# Design review: an antibody Fv against the Cortexillin-1 CH domain

The target is the calponin-homology (CH) domain of *Dictyostelium discoideum* Cortexillin-1.

Target sequence: IVQEKAFTAWVNSVLDKRGEKISDVGKDLSDGVKLIFFLELISSKKFNKKYDFEPKARINMIQNVALALKFLDEELKIKVQGIGSEDFVDNNKKMILGFLWTLYRKYR

Starting Fv, numbered sequentially along each chain: VH: QITLKESGPTLVKPTQTLTLTCTFSGFSLSEIPIEVSWIRQPPGKALEWLASIDFNDEKDYNPSLKSRLTVTKDTSKNQVVLTMTNMDPVDTATYYCARATMDLIDYWGQGTLVTVSS VL: DIQMTQSPSSLSTSVGDRVTITCRASQDINKKLAWYQQKPGKAPKLLIYDATNLQSGVASRFSGSGSGTDFTFTISSLQPEDVATYFCQQYKSLPFTFGQGTKLEIK

Structure prediction before any mutation:
């Protein structure tokens, strides 16, 4: 819970450069949109794949997150084990925090 | 209540290997994003960060000392172990273990003085 | 490595006085700076994190300010129990580094 607030503050410090904000890292990355923004910002690399900017259905959210994870693996060359798109969409906080910790260690 | 305590030898001879154990309570290294760090302070000098180990068994080492340091953990025993090879009198210092969250150290052990002399 | 330069190295002042200690980083560390208090024979204690945030349970007379490279730690009204060494630490980038400390004494 304190850890969630610390990660939310970090993600917001990055998203602020784009005028974006989240309230809760455990929930607000679930549709993939702000996750994609975040990855672009911390890496300074452009995300060039088409994705759904306002997904409504679970499958569209899963597709967004899958594209983000593929970008991470293929373009950024960062290996994050044990997390899948469903972990974001279903608000699996432990997995999301572990993912964010791996990125934090890389980009701090 | 979060506590950490360093244990190990207080006197080592030059060239010997130092092994220190950090035993802690009130938290677990199975929690994200918790890490345990080792820091030392030579007498009259600034603190020096040595190494960290996190819940995922990821490790970071001070580059100036990396070839001499190993950090490991036993999550079930709430212990972290620091090993430092080829000790020299300049390594005489108080050694601390500490808890960190997102690199911020928030709780320190009391420290243990390790003297390196013949 | 980011070097932390702390000033002054020692300070002697009276109960009730305002105390100011500065810390300068050799590179931009944003707000990733902590202030610690260490009394003789005791573990260091976290007072201020992220340059300005007071740690839970820490007296309100302690404060911090700054961002980038220049940081200030202030005790608004010195109390007898504040006799200690104070030091800053950056946690922006590895290796994490510390200021050399400021020994605070009462006249």
């Amino acid at each position: 819970i304190v850890q969630e607030k610390a990660f939310t503050a970090w993600v917001n410090s990055v998203l602020d450069k784009r005028g974006e904000k989240i309230s809760d890292v455990g929930k607000d990355l679930s549709d993939g949109v702000k996750l994609i923004f975040f990855l672009e910002l911390i890496s300074s690399k452009k995300f060039n794949k088409k994705y759904d900017f306002e997904p409504k259905a679970r499958i569209n959210m899963i597709q967004n997150v899958a594209l983000a994870l593929k970008f991470l693996d293929e373009e950024l060359k960062i290996k994050v084990q044990g997390i899948g798109s469903e972990d974001f969409v279903d608000n699996n906080k432990k997995m999301i925090l572990g993912f964010l910790w791996t990125l934090y260690r890389k980009y701090r | 209540q979060i506590t950490l305590k360093e244990s190990g030898p207080t006197l080592v001879k030059p060239t010997q290997t130092l092994t220190l154990t950090c035993t802690f309570s009130g938290f677990s290294l199975s929690e994200i994003p918790i890490e345990v760090s080792w820091i030392r302070q030579p007498p009259g000098k600034a603190l020096e960060w040595l190494a960290s180990i996190d819940f995922n068994d990821e490790k970071d080492y001070n580059p100036s000392l990396k070839s001499r340091l190993t950090v490991t953990k036993d999550t079930s025993k709430n212990q972290v172990v620091l090993t430092m090879t080829n000790m020299d009198p300049v390594d005489t210092a108080t050694y601390y273990c500490a808890r960190a969250t997102m690199d911020l150290i928030d709780y320190w052990g009391q420290g243990t003085l390790v003297t390196v002399s013949s | 490595d980011i070097q932390m330069t702390q000033s002054p190295s020692s300070l002697s002042t009276s109960v009730g006085d305002r105390v100011t200690i500065t810390c300068r980083a050799s590179q931009d560390i944003n707000k990733k700076l902590a202030w610690y208090q260490q009394k003789p024979g005791k573990a260091p204690k976290l007072l201020i994190y992220d340059a300005t945030n007071l740690q839970s349970g820490v007296a309100s007379r302690f404060s911090g300010s700054g961002s980038g490279t220049d940081f200030t730690f202030t005790i608004s009204s010195l109390q007898p129990e504040d006799v200690a060494t104070y030091f800053c630490q950056q946690y922006k980038s590895l290796p994490f580094t510390f200021g050399q400390g400021t020994k605070l004494e009462i006249k």

All structures and effects described here are computed, not measured by experiment.

## Round 1: VH p.Glu31Gly

Built from the starting design, the VH p.Glu31Gly variant is the stronger predicted binder and becomes the parent. In CDR-H1, Glu31 has no stable target contact, while glycine grazes target Lys94. Contact with target Leu97 passes from VH Ile32 to VH Pro33, which leaves target Gln3. Glycine's flexibility may let the loop settle better.

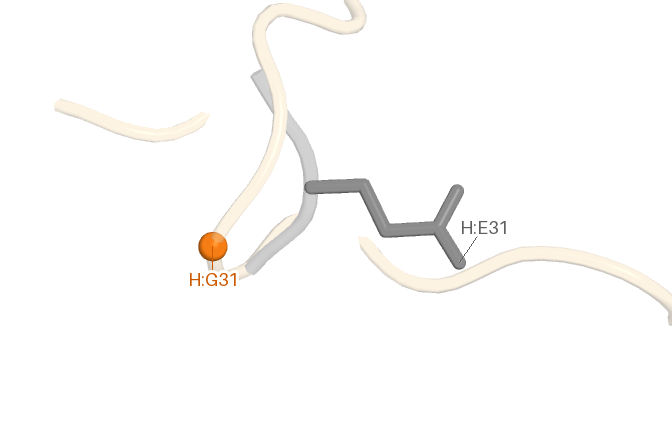
VH p.Glu31Gly, with the old binder overlaid on the new pose, shows the old side chain in gray and the new in orange; target residues, blue elsewhere, are too distant to draw. Here and below, any dashes link polar atoms that lie close in one sampled model; the discussion ignores those that don't recur across predictions.

## Round 2: VH p.Glu35Asp, p.Asp60Glu, p.Arg99Pro and p.Asp106Asn

Together, VH p.Glu35Asp, p.Asp60Glu, p.Arg99Pro and p.Asp106Asn are predicted to make the Fv stick far less tightly. In the parent, VH Glu35 rests on target Trp101, and VH Asp60 forms salt bridges with target Arg105 and Arg108. VH Arg99 only brushes target Ile1, and VH Asp106 has no consistent partner. The variant cannot be placed reliably, so its contacts offer no explanation, although proline might distort CDR-H3.

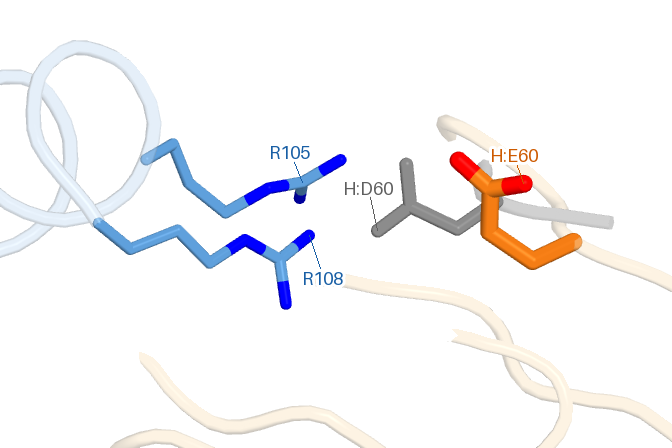
VH p.Asp60Glu is shown with target Arg105 and Arg108.

## Round 3: VH p.Gly31Glu, p.Pro33Met and p.Thr101Val; VL p.Ile29Val

Swapped into the parent, VH p.Gly31Glu, p.Pro33Met and p.Thr101Val with VL p.Ile29Val severely impair modelled binding. VH Glu31 hydrogen-bonds to target Gln3. VH Met33 keeps proline's contacts with target Phe7 and Trp101 but trades Leu97 for Gln3. VH Val101 loses threonine's faint touch on target Gln3, and VL position 29 remains unengaged. Undoing round 1 plausibly contributes, but no replacement is isolated.

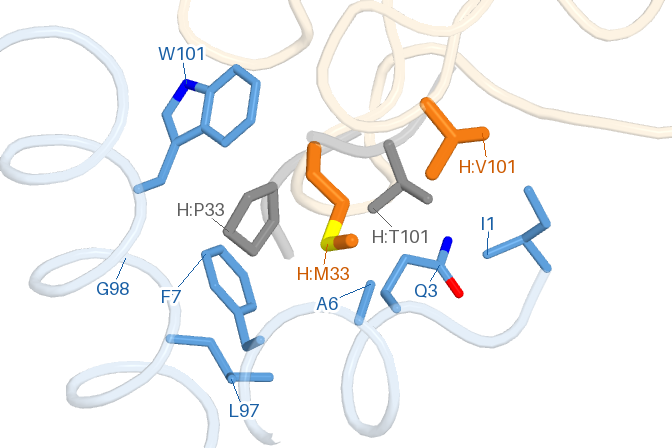
VH p.Pro33Met and p.Thr101Val appear with target residues including Gln3, Phe7, Leu97 and Trp101.

## Round 4: VH p.Ile32Ser

For VH p.Ile32Ser, the computed binding result is approximate parity with the parent, which is retained. Isoleucine at this CDR-H1 position skims target Gln3 and Lys94; serine skims only Gln3. Target Gln3 also gains packing from VH Pro33 and a hydrogen bond from VH Thr101. The branched hydrophobic side chain apparently contributes little here.

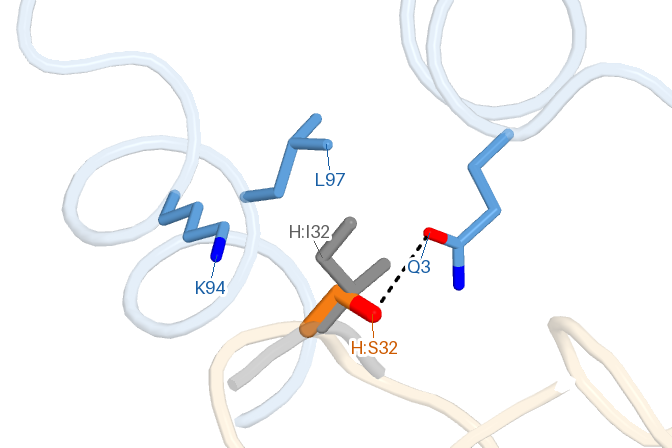
VH p.Ile32Ser is shown with target Gln3, Lys94 and Leu97.

## Round 5: VH p.Ile32Met

Predicted affinity after VH p.Ile32Met stands above that of the parent, and the replacement is carried forward. Where isoleucine makes only glancing contacts, methionine lies against target Leu97, probably helped by its longer, flexible nonpolar chain. CDR-H3 also engages further: VH Arg99 hydrogen-bonds to the backbone of target Ile1, while VH Thr101 packs against that residue and hydrogen-bonds to target Gln3.

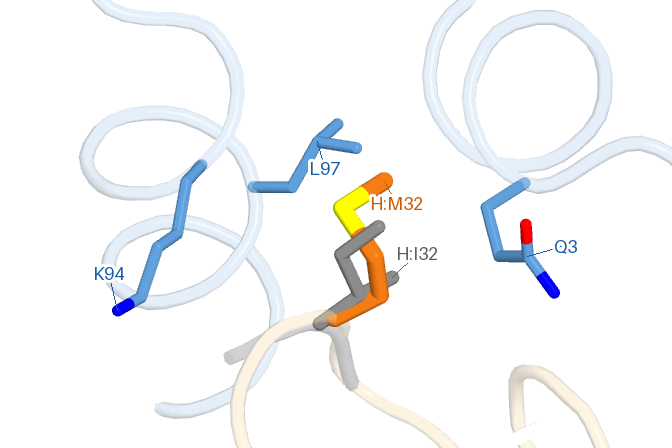
VH p.Ile32Met appears with target Gln3, Lys94 and Leu97.

## Round 6: VH p.Glu58Gln

Incorporating VH p.Glu58Gln is expected to leave affinity about the same, so the parent stays. In CDR-H2, the salt bridge to target Arg105 becomes a hydrogen bond, with packing preserved. VH Arg99 loses its bond to target Ile1. The charge at VH position 58 seems dispensable, perhaps because VH Asp60 offers that arginine another acid.

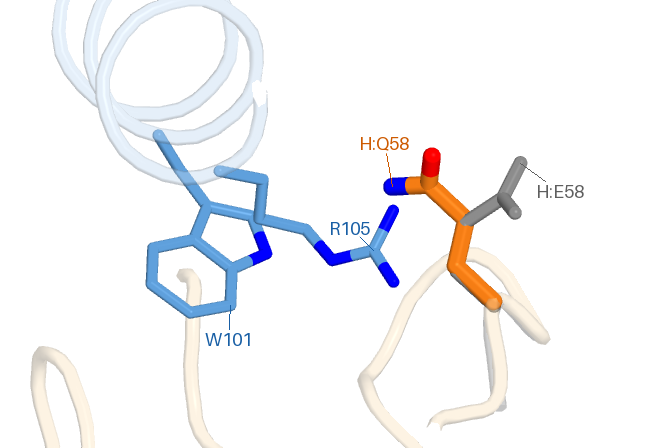
VH p.Glu58Gln is shown with target Trp101 and Arg105.

## Round 7: VH p.Met102Ile

The VH p.Met102Ile variant is a weaker predicted binder than the parent. From CDR-H3, methionine reaches target Ala6, Phe7, Trp10 and Tyr104. Isoleucine keeps Phe7 and Tyr104 and adds Trp101, but gives up Ala6 and Trp10. Some CDR-H1 packing goes too, including VH Met32 against target Leu97. A shorter, branched chain probably cannot reach as far into this aromatic patch.

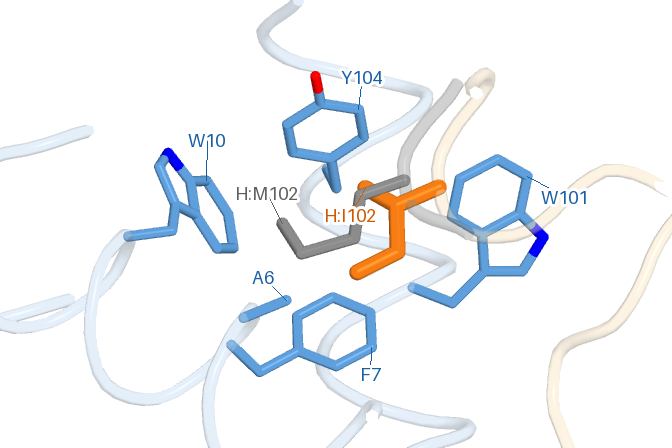
VH p.Met102Ile appears among target Ala6, Phe7, Trp10, Trp101 and Tyr104.

## Round 8: VH p.Thr101Asp; VL p.Tyr49Leu, p.Tyr91Pro and p.Leu94Tyr

VH p.Thr101Asp with VL p.Tyr49Leu, p.Tyr91Pro and p.Leu94Tyr makes the Fv hold much less tightly in the prediction. VH Asp101 keeps the hydrogen bond to target Gln3, but both it and VL Leu49 lose contact with target Ile1. In CDR-L3, the light touch of position 91 moves from target Tyr104 to Arg108, and Tyr94 hydrogen-bonds to that arginine. Uncovering the nonpolar Ile1 may be costly, though the individual effects cannot be separated.

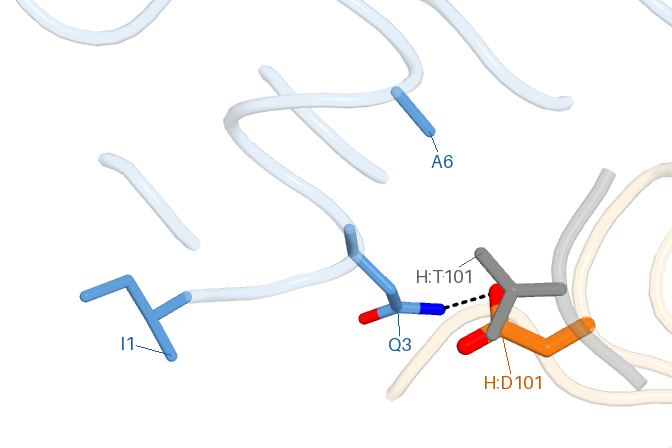
VH p.Thr101Asp is shown with target Ile1, Gln3 and Ala6.

## Round 9: VH p.Glu58Asp

Placed in the parent, VH p.Glu58Asp leaves modelled binding essentially unaltered and is not kept. The shorter acid still lies against target Arg105 but no longer forms the salt bridge. With round 6, this suggests that this particular ion pair adds little.

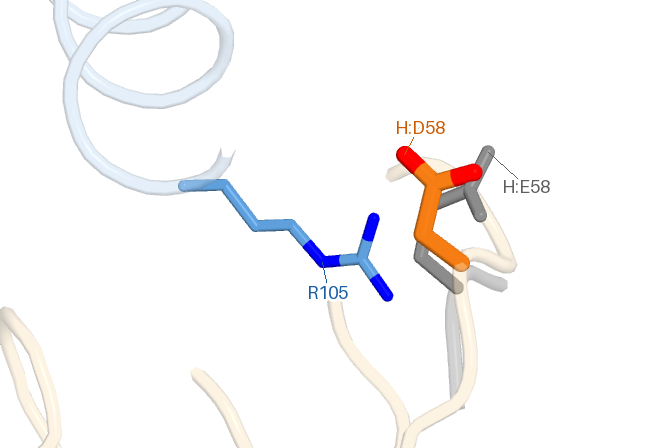
VH p.Glu58Asp appears beside target Arg105.

## Round 10: VL p.Tyr49Phe

For VL p.Tyr49Phe, computed binding shows a loss relative to the parent. This framework tyrosine rests against target Ile1, whereas phenylalanine makes no lasting contact. VH Met32 also shifts from target Leu97 to Lys94, and VH Arg99 releases target Ile1. Since only a hydroxyl is removed, that group may provide the reach or orientation the contact needs.

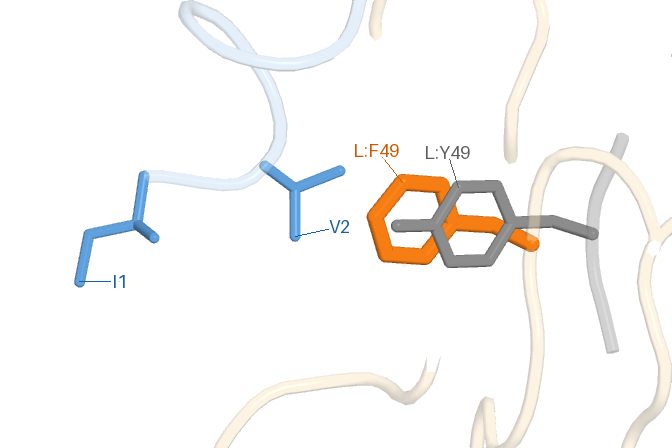
VL p.Tyr49Phe is shown with target Ile1 and Val2.

## Round 11: VL p.Tyr91Glu

Predicted affinity after VL p.Tyr91Glu stands far below that of the parent. Both side chains merely graze target Tyr104, so local contacts do not explain the drop. Elsewhere, VH Met32 leaves target Leu97, VH Glu58 loses its salt bridge and VH Arg99 its hydrogen bond. The tyrosine ring may support the neighbouring loops in a way that a charged side chain cannot.

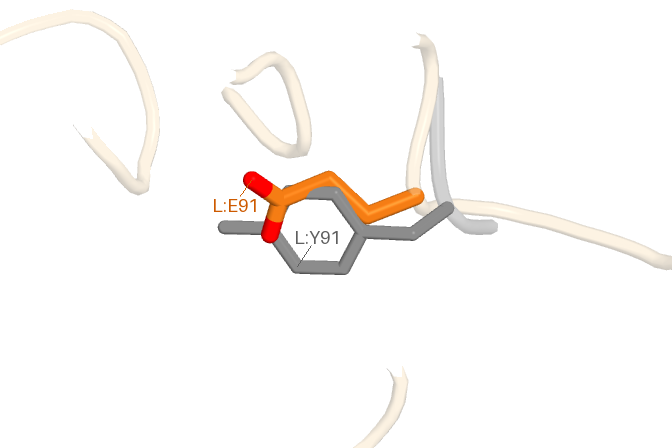
VL p.Tyr91Glu is shown with no target residue near enough to draw.

## Round 12: VH p.Asp106Glu

Incorporating VH p.Asp106Glu is expected to reduce affinity. In the current parent, this CDR-H3 aspartate packs against target Ile1 and hydrogen-bonds to its backbone, and glutamate does the same. However, VH Arg99 and Thr101 lose their hydrogen bonds to the target, and Thr101 also comes off target Ile1. The extra methylene may disturb the spacing of these neighbours.

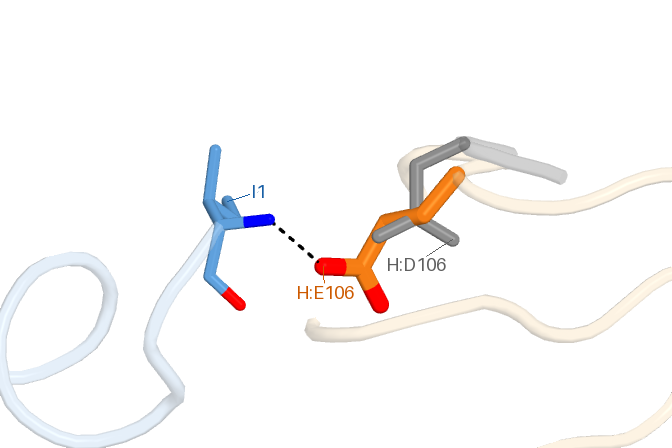
VH p.Asp106Glu appears beside target Ile1.

## Round 13: VH p.Asp54Phe

Built from the parent, the VH p.Asp54Phe variant is predicted to be the weaker binder. This CDR-H2 aspartate hydrogen-bonds to target Trp101; phenylalanine instead packs against Trp101 and Arg105. VH Asn56 and Glu58 move onto target Trp101, while VH Glu35 leaves it and Glu58 stops packing against target Arg105. The added bulk apparently cannot make up for a small polar group beside the indole and the arginine.

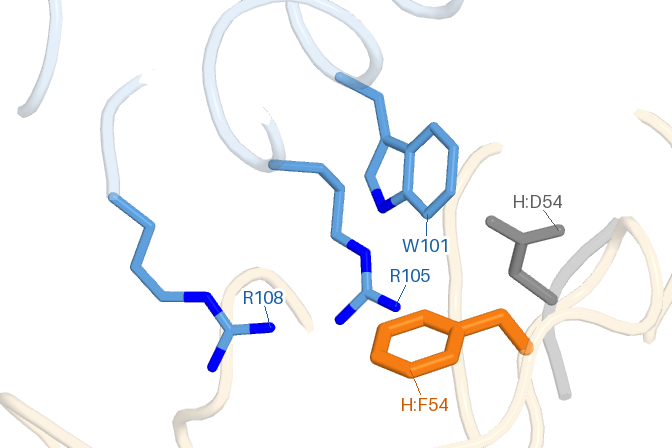
VH p.Asp54Phe is shown with target Trp101, Arg105 and Arg108.

## Round 14: VH p.Asp103Ser

Put simply, VH p.Asp103Ser is predicted to make the Fv stick less tightly. The CDR-H3 aspartate lies against target Arg108 and forms a salt bridge with it, whereas serine offers only a hydrogen bond. VH Arg99 and Thr101 also lose their hydrogen bonds to the target. Charge seems to matter more here than at VH position 58.

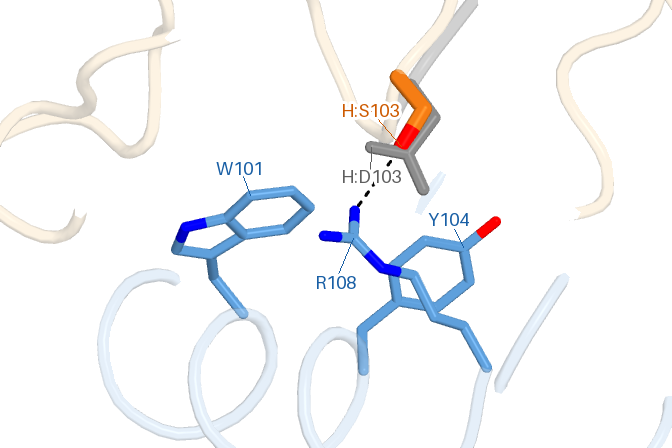
VH p.Asp103Ser appears with target Trp101, Tyr104 and Arg108.

## Round 15: VH p.Asp54Lys, p.Leu104Tyr and p.Asp106Thr; VL p.Tyr91Phe

Swapped into the parent, VH p.Asp54Lys, p.Leu104Tyr and p.Asp106Thr with VL p.Tyr91Phe greatly impair computed binding. In the parent, VH Asp54 bonds to target Trp101, VH Leu104 and Asp106 hold target Ile1, and VL Tyr91 brushes target Tyr104. The variant yields no dependable arrangement of the complex. Repulsion between lysine and target Arg105, or disruption around target Ile1, is plausible but unproven.

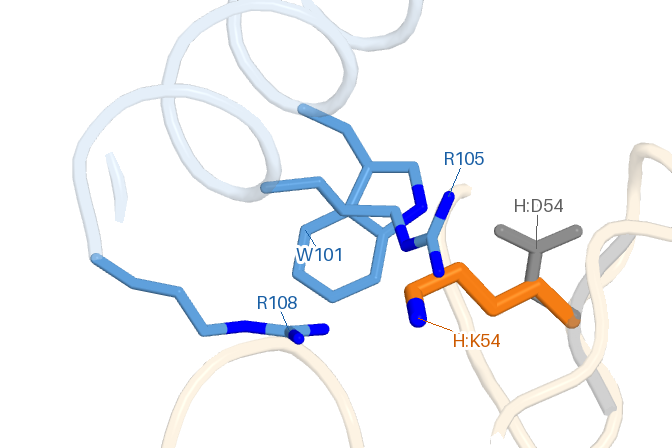
VH p.Asp54Lys is overlaid on the parent's pose, with target Trp101, Arg105 and Arg108.

## Round 16: VH p.Asp103Gln

For VH p.Asp103Gln, the modelled result is a large loss of binding relative to the parent. Glutamine hydrogen-bonds to target Tyr104 but abandons Arg108. Contacts with target Leu97 and Ile1 also thin out, and a new salt bridge from VH Asp54 to target Arg105 does not compensate. Serine at least keeps a bond to target Arg108, which may explain its smaller penalty.

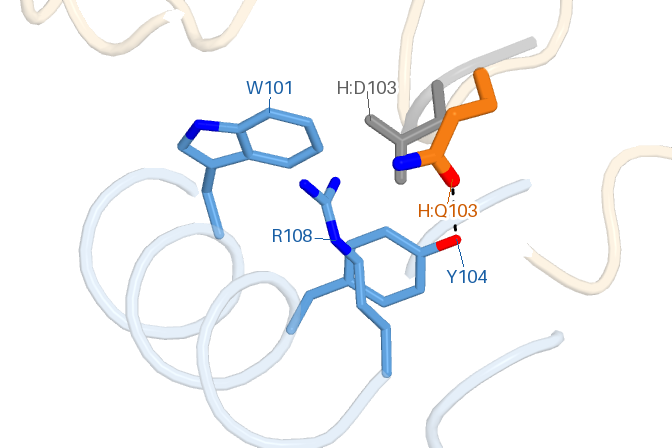
VH p.Asp103Gln is shown with target Trp101, Tyr104 and Arg108.

## Round 17: VH p.Pro33Gly, p.Glu35Met, p.Phe55Pro and p.Thr101Val

Predicted affinity after VH p.Pro33Gly, p.Glu35Met, p.Phe55Pro and p.Thr101Val stands above that of the parent, and all four are kept. VH Pro33 and Phe55 both pack around target Trp101, whereas Gly33 and Pro55 only skim it. VH Met35 preserves glutamate's contact with that ring without the charge. VH Val101 still lies against target Ile1 and Gln3, though without threonine's hydrogen bond.

VH Met32 now also reaches target Gly98 and Trp101 and makes a backbone hydrogen bond to target Gln3, perhaps using room freed by the smaller residues. No single replacement can take the credit, and p.Thr101Val also appears in the much poorer variant of round 3.

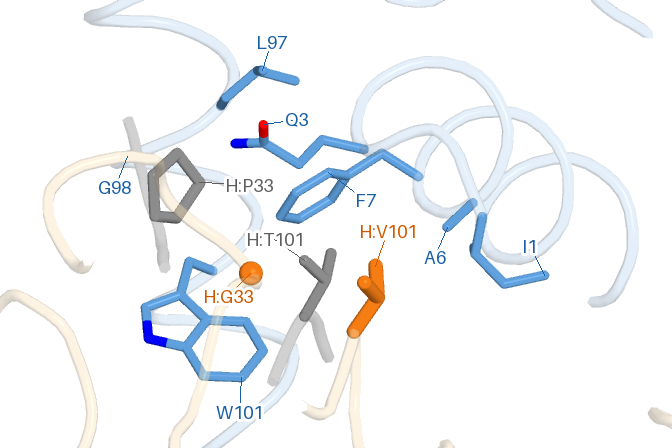
VH p.Thr101Val and p.Pro33Gly appear with target residues including Ile1, Gln3, Phe7 and Trp101.

## The resulting design

The round 17 variant is the best overall, with far better predicted binding than the start and a confidently modelled interface. It carries VH p.Glu31Gly, p.Ile32Met, p.Pro33Gly, p.Glu35Met, p.Phe55Pro and p.Thr101Val, with VL unchanged.

Final sequence: VH: QITLKESGPTLVKPTQTLTLTCTFSGFSLSGMGIMVSWIRQPPGKALEWLASIDPNDEKDYNPSLKSRLTVTKDTSKNQVVLTMTNMDPVDTATYYCARAVMDLIDYWGQGTLVTVSS VL: DIQMTQSPSSLSTSVGDRVTITCRASQDINKKLAWYQQKPGKAPKLLIYDATNLQSGVASRFSGSGSGTDFTFTISSLQPEDVATYFCQQYKSLPFTFGQGTKLEIK

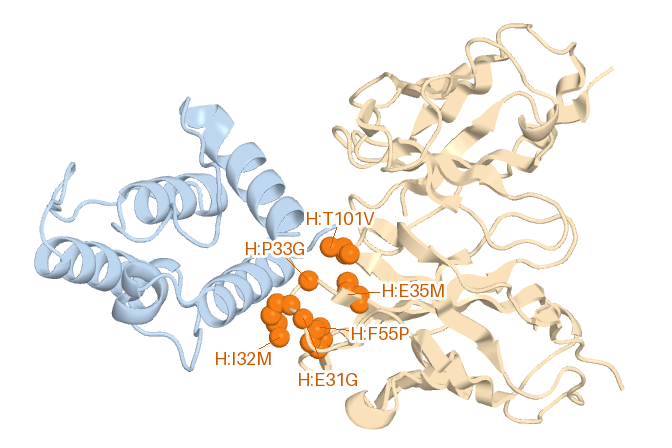
The whole final complex shows the target in pale blue, the Fv in pale orange and the side chains that differ from the start as orange spheres.

## What this target wants from a binder

The predictions favor long, flexible nonpolar side chains against the target's helices: VH Met102 on target Ala6, Phe7, Trp10, Trp101 and Tyr104, and VH Met32 on target Leu97, Gly98 and Trp101. VH Gly31 is favored on its own, while VH Gly33, Met35, Pro55 and Val101 are supported only as a set.

They also favor acids facing target Arg105 and Arg108. VH Asp103 is the clearest case, and VH Asp54 is preferred to phenylalanine. VH Asp60 bridges both arginines but is never changed alone. VH position 58 accepts glutamate, aspartate or glutamine.

Around target Ile1, the models prefer the short acid of VH Asp106 and the hydroxyl-bearing ring of VL Tyr49. They argue against isoleucine at VH position 102, a neutral residue at VH position 103, and glutamate in place of VL Tyr91, even though that tyrosine hardly meets the target.